Designing a minibinder against immunity protein Imm1

The target is immunity protein Imm1 from Actinomycetes, possibly a single domain of it.

Target sequence: MSREPVLRATSESGDVILDPSEDALFMMFEDLEAGDSTYLIVESLTDATGQTYAQSARNDDGTYIVEYRDGRPDRHFGADAQDMRTAHSLIAGWACEIPGWREDVTWRPVSF

Starting binder: MARKKVSEAELMRRLERAIEAYQSIPPHGAVARNNVRELREDVARFDNPEAERLLRELERIVAQ

This is the structural model for those sequences.
């Protein structure tokens, strides 16, 4: 058996992709853009608490909700991305640890 | 662009998947609330008590 997956991407339409590439995530965003699905979630499988994930949904106006949780409920942040390409860049940056995703938009804390 | 309308059978699958996802990942933020809103609109298109039950369970999970 090869190495265990560290990420799992899921969508409302039922896609499940382990260790998604940037391109796989882009295809999932295309489904949101087409209206075939309403959300995608990428969760860290190395955090057994379920508190480490990023997610996105398309608004009716073509903007995207983008959120991530950084290990604890009080570390949950959200931003609005103006288009699919920006939302994809943020989610892929988070998932693949590409520098810049934290600084490229203004993240706002989200309380519950 | 609005979410494409789904069949009753696909709606049931989507409700079940959302419940599973948000039980696995603590459901928070605008993404979860947006999904619930979309699913509520879909559930309203049918007279399906089980879909209504699943929606109420999902709303409970997301509101915690």
């Amino acid at each position: 058996m090869s190495r265990e997956p560290v990420l799992r991407a899921t969508s409302e339409s039922g896609d499940v992709i382990l260790d998604p590439s940037e391109d796989a995530l882009f295809m999932m965003f295309e489904d949101l853009e087409a209206g075939d699905s309403t959300y995608l979630i990428v969760e860290s499988l190395t955090d057994a608490t379920g508190q480490t994930y990023a997610q996105s949904a398309r608004n009716d106006d073509g903007t995207y909700i983008v959120e991530y949780r950084d290990g604890r409920p009080d570390r949950h942040f959200g931003a609005d991305a103006q288009d699919m390409r920006t939302a994809h860049s943020l989610i892929a940056g988070w998932a693949c640890e590409i520098p810049g995703w934290r600084e490229d938009v203004t993240w706002r804390p989200v309380s519950f | 662009m609005a979410r494409k309308k789904v069949s009753e059978a696909e709606l049931m699958r989507r409700l079940e998947r959302a419940i599973e996802a948000y039980q696995s990942i603590p459901p928070h933020g605008a993404v979860a609330r947006n999904n619930v809103r979309e699913l509520r609109e879909d559930v309203a298109r049918f007279d399906n008590p089980e879909a209504e039950r699943l929606l109420r369970e999902l709303e409970r999970i997301v509101a915690q």

All structures and binding outcomes here are computed predictions, and none has been measured experimentally.

1. For M1Y+R14N+A18D, predicted binding to the target is lower. In the starting binder, Met1 rests against target Ala34, Arg14 on the first helix forms a salt bridge with target Glu12, and Ala18 grazes target Tyr39. The variant has no reliable pose. Removing a positive charge and adding a negative one may suit this acidic region poorly.

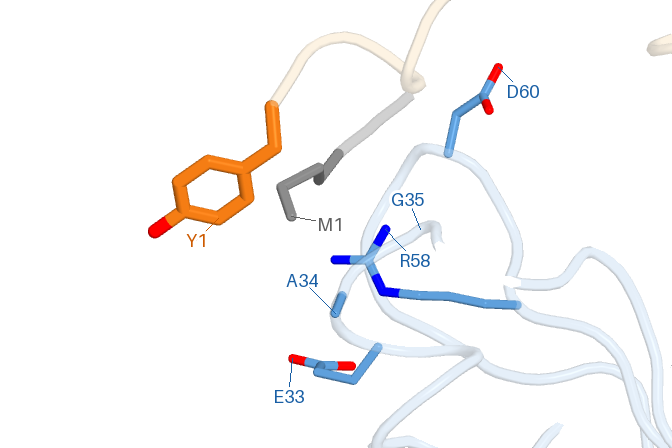
M1Y near target Glu33, Ala34 and Arg58, with the old side chain gray, the new one orange and target residues blue. Dashes in these pictures mark polar contacts in a single prediction; some don't hold up in repeat predictions, and the text doesn't count them.

2. For the binder carrying R3L+A30L+N35S, predicted association is strongly disfavored relative to the parent sequence. Binder Arg3 pairs with target Glu12, Asn35 hydrogen-bonds to target Glu12 and Thr38, and Ala30 sits against target Ile65. Leucine cannot keep the salt bridge and serine has less reach, but the model cannot place this variant confidently, so the cause stays open.

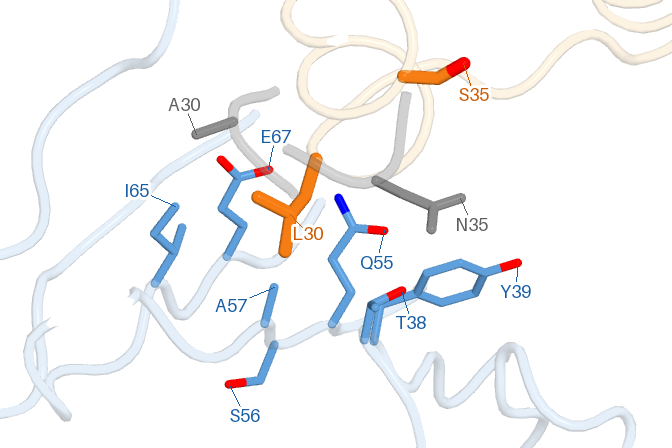
A30L and N35S beside target Thr38, Tyr39, Ile65 and Glu67.

3. Versus the parent sequence, the R14N variant is predicted to be the weaker binder. Arg14 bridges to target Glu12 and hydrogen-bonds to the backbone of target Asp36. Asparagine is shorter and neutral, and no dependable pose emerges. The starting interface apparently leans on this arginine.

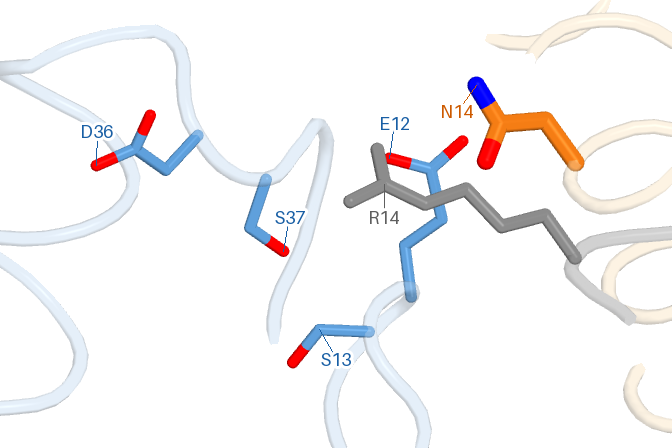
R14N next to target Glu12, Ser13 and Asp36.

4. If the binder undergoes N34R, its complex is expected to form far more readily. Asn34, on the second helix, touches only target Ile65. Arginine keeps that contact, lies along target Ala57 and Asn59, hydrogen-bonds to the Arg58 backbone and forms a salt bridge with Asp60. Its length and charge seem well matched to this spot. The binder's central loop also gains backbone hydrogen bonds to target Arg69. This becomes the parent sequence.

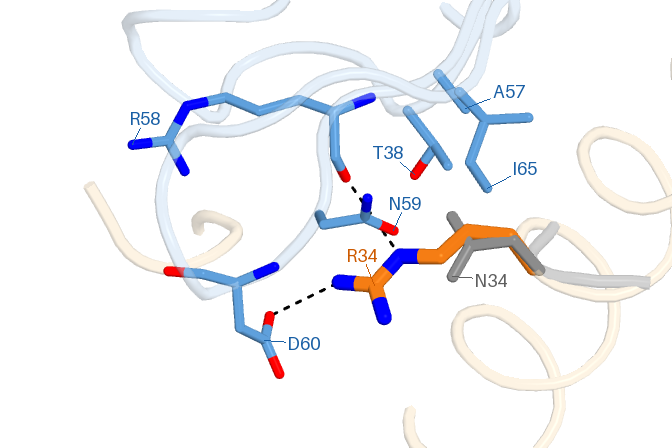
N34R among target Ala57, Arg58, Asn59, Asp60 and Ile65.

5. Following M1Q+R14N+A18S, the model has the target bound better than by the parent sequence. Binder Gln1 keeps the backbone hydrogen bond to target Arg58, Asn14 touches target Glu12 without the old salt bridge, and Ser18 adds a hydrogen bond to target Tyr39. No swap can take sole credit. R14N may be tolerable now because Arg34 anchors the binder or the accompanying swaps compensate. All three carry forward.

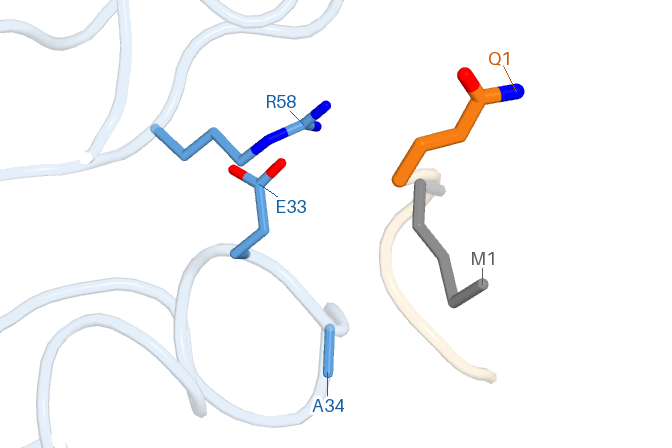
M1Q beside target Glu33, Ala34 and Arg58.

6. For Y22I+I25L, computed binding is much lower. In the parent sequence, Tyr22 on the first helix covers target Tyr39 and Ile41, while Ile25 in the central loop leans on target Tyr53. The variant lacks a trustworthy pose. Isoleucine may cover that patch less well than an aromatic ring, though this design cannot separate the swaps.

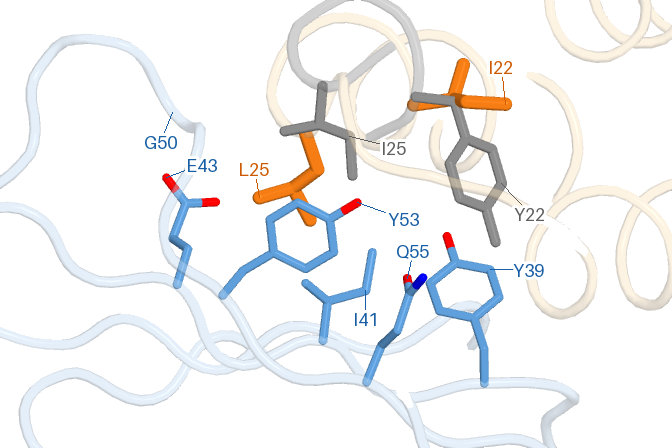
Y22I and I25L laid onto the parent's pose, near target Tyr39, Ile41 and Tyr53.

7. With I25V, modelled association is heavily disfavored relative to the parent sequence. Binder Val25 still meets target Tyr53 and adds Ile41 and Glu43, but the backbone hydrogen bonds from binder positions 25 to 27 to target Arg69 disappear. The shorter side chain seems to let the loop settle differently, and the new contacts do not compensate.

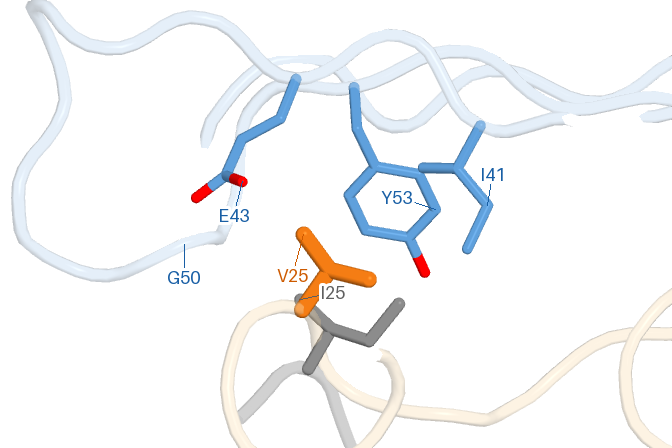
I25V with target Ile41, Glu43, Gly50 and Tyr53.

8. Against the parent sequence, the I25L variant is predicted to bind more weakly. Binder Leu25 retains the contact with target Tyr53 and the backbone bond to Arg69, and adds Gly50, so the contacts don't explain the drop. It is milder than in design 6, suggesting that Y22I does harm of its own there.

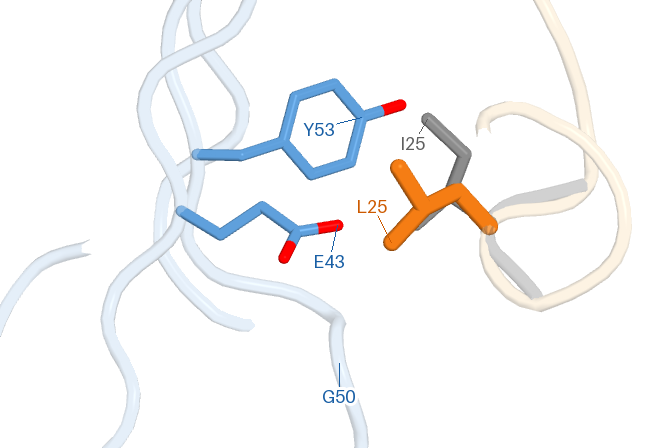
I25L with target Glu43, Gly50 and Tyr53.

9. If the binder takes Q1S+N35R, the complex is predicted to form much less readily. Binder Arg35 gains a salt bridge to target Glu12, but binder Arg3 loses its own. Position 1 gives up its backbone bond to target Arg58, and Lys4 its bond to target Gly35. The new arginine may displace the binder's N-terminal segment, although Q1S could also loosen it.

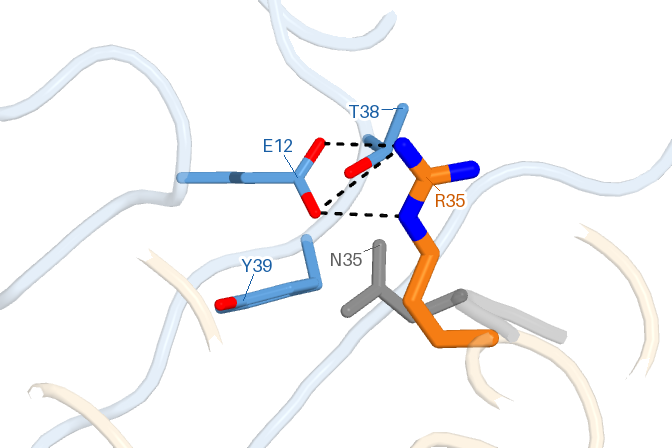
N35R facing target Glu12, Thr38 and Tyr39.

10. Following V31L+R34L, the target is expected to be bound far worse than by the parent sequence. Binder Val31 nestles against the target strand from Gln55 to Ala57, where leucine may not fit. Leucine at 34 also cannot replace arginine's salt bridge to target Asp60. With no convincing pose, either swap could be responsible.

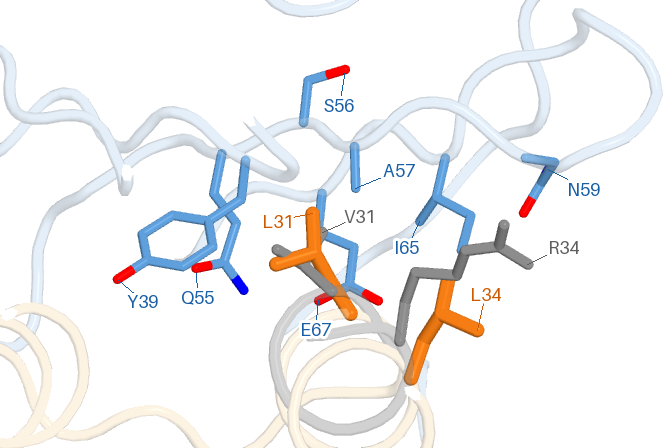
V31L and R34L near target Gln55, Ala57, Asn59 and Ile65.

11. For K4R+N14P, predicted binding is sharply lower. Binder Lys4 pairs with target Asp36 and bonds backbone to backbone with Gly35, while Asn14 touches target Glu12. The variant cannot be placed reliably. Arginine keeps the charge, so the likelier suspect is proline, which lacks a backbone NH and could disrupt the first helix.

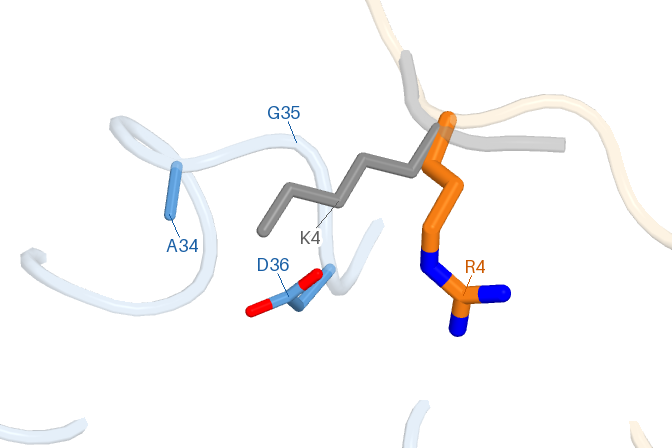
K4R beside target Ala34, Gly35 and Asp36.

12. For the binder carrying Y22W+I25L, computed association is favored over the parent sequence. Binder Trp22 keeps tyrosine's contacts with target Tyr39 and Ile41 and extends to Gln55. Leu25 holds on to target Tyr53 and Arg69. Binder Ala21 and Val31 now meet target Tyr39, although Ser18 loses its hydrogen bond there. Since I25L alone is unfavorable, the gain points to tryptophan, probably because its broader ring covers more of the patch. Both swaps carry forward.

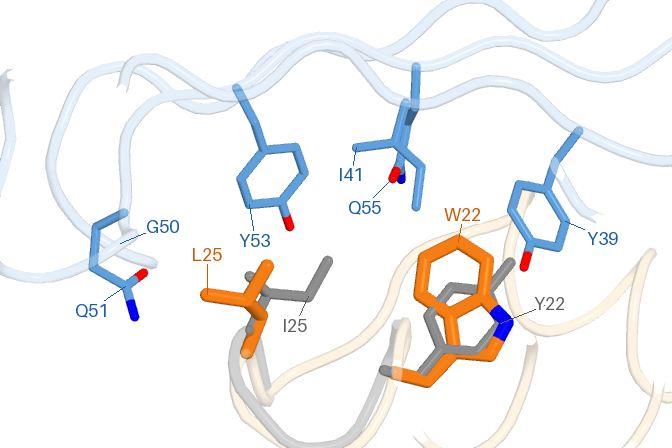
Y22W and I25L against target Tyr39, Ile41, Tyr53 and Gln55.

13. Versus the parent sequence, the A21L+A30F variant is predicted to be a much weaker binder. Binder Leu21 adds target Ile41 to its Tyr39 contact, while Phe30 meets the same target Ile65 and Glu67 as alanine. Meanwhile, binder Gln1 loses target Arg58, and Arg3 loses target Glu12 and Thr38. The extra bulk may tilt the binder enough to lift its N-terminal segment.

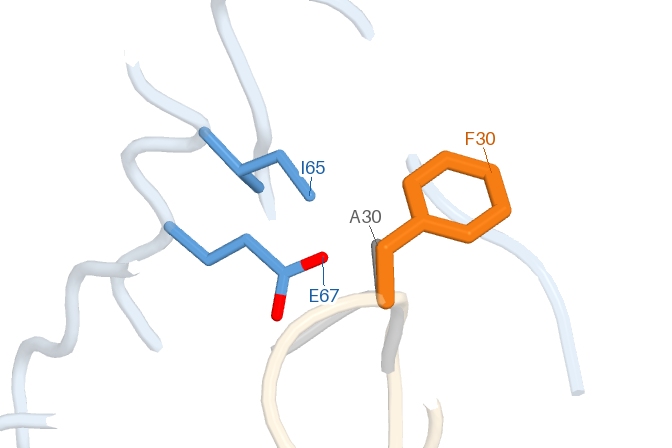
A30F next to target Ile65 and Glu67.

14. If the binder undergoes Q23R+H28K+A30D, its complex is expected to form far less readily. Binder Gln23 has no consistent target contact and His28 only brushes target Phe112, but Ala30's backbone bonds to target Glu67. Aspartate there could be repelled by that glutamate. This remains a guess, since the model finds no settled pose.

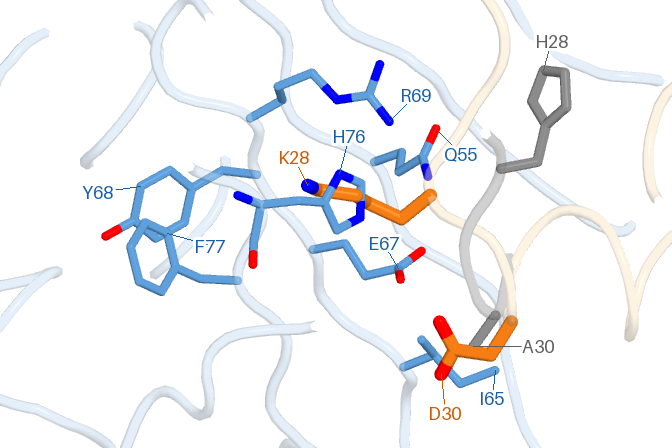
H28K and A30D laid onto the parent's pose, near target Ile65, Glu67 and Arg69.

15. Following L25V+R34A+E38Q, the target is predicted to be bound much worse than by the parent sequence, and the pose is uncertain. Alanine removes binder Arg34's link to target Asp60, and valine at 25 is already unfavorable in design 7. Binder Glu38 hydrogen-bonds to target Thr38 but lies near Asp60's like charge. Any relief from neutralizing it is hidden by the other swaps.

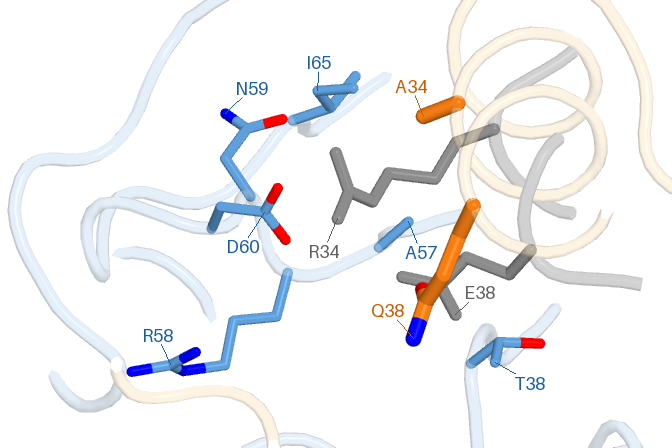
R34A and E38Q near target Thr38, Arg58, Asp60 and Ile65.

16. For K4E+V31I, modelled binding is far lower. Binder Glu4 loses lysine's contacts with target Gly35 and Asp36, plausibly through repulsion. Ile31 stays on target Tyr39 and Gln55 to Ala57 but loses Ile65 and the backbone bond to Glu67. The whole pose shifts, and binder Gln1 and Arg3 lose key contacts too. Charge reversal and crowding could both contribute.

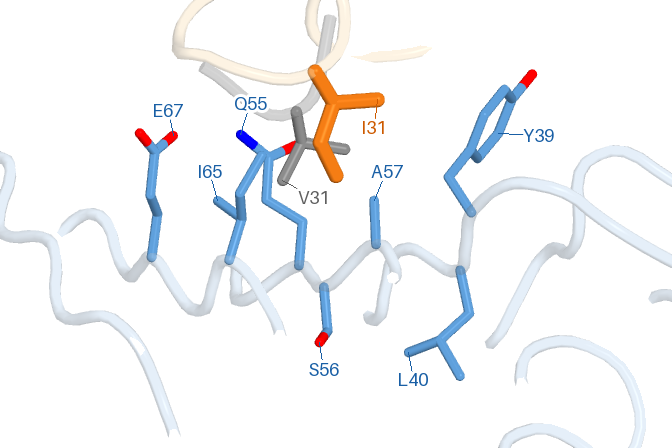
V31I among target Tyr39, Gln55, Ala57, Ile65 and Glu67.

The best overall is design 12, carrying M1Q+R14N+A18S+Y22W+I25L+N34R. It has a confidently modelled interface and is predicted to bind far better than the start.

Final binder: QARKKVSEAELMRNLERSIEAWQSLPPHGAVARRNVRELREDVARFDNPEAERLLRELERIVAQ

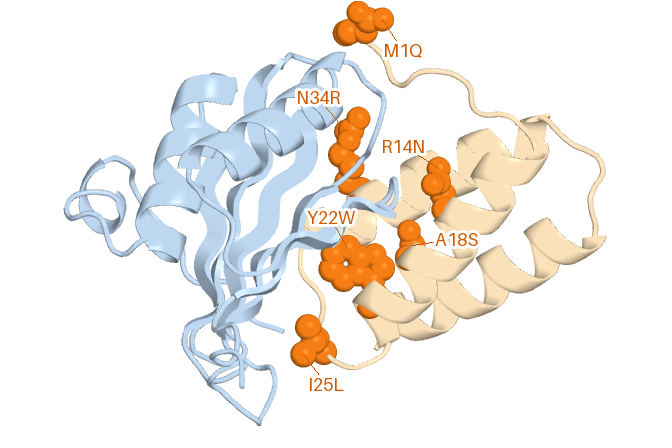
The final complex, with the target pale blue, the binder pale orange and side chains that differ from the start as orange spheres.

The predictions favor positive charges reaching the target's acidic loops: binder Arg34 to Asp60, Arg3 to Glu12 and Lys4 to Asp36. Arg34 has the clearest support from a single swap. They also favor a large aromatic at binder position 22, with tryptophan the best tried, over target Tyr39, Ile41 and Gln55. Position 25 suits isoleucine or, alongside Trp22, leucine, resting on target Tyr53 while the loop's backbone bonds to Arg69.

Compact residues look safest at binder Ala21, Ala30 and Val31, with the last two bonding through their backbones to target Glu67, and neutral Asn35 fits beside target Glu12. That evidence comes from combined swaps and is less certain. The predictions argue against valine at 25, proline in the first helix, acidic residues facing the target's Asp36 or Glu67, and added contacts that cost the binder its N-terminal grip.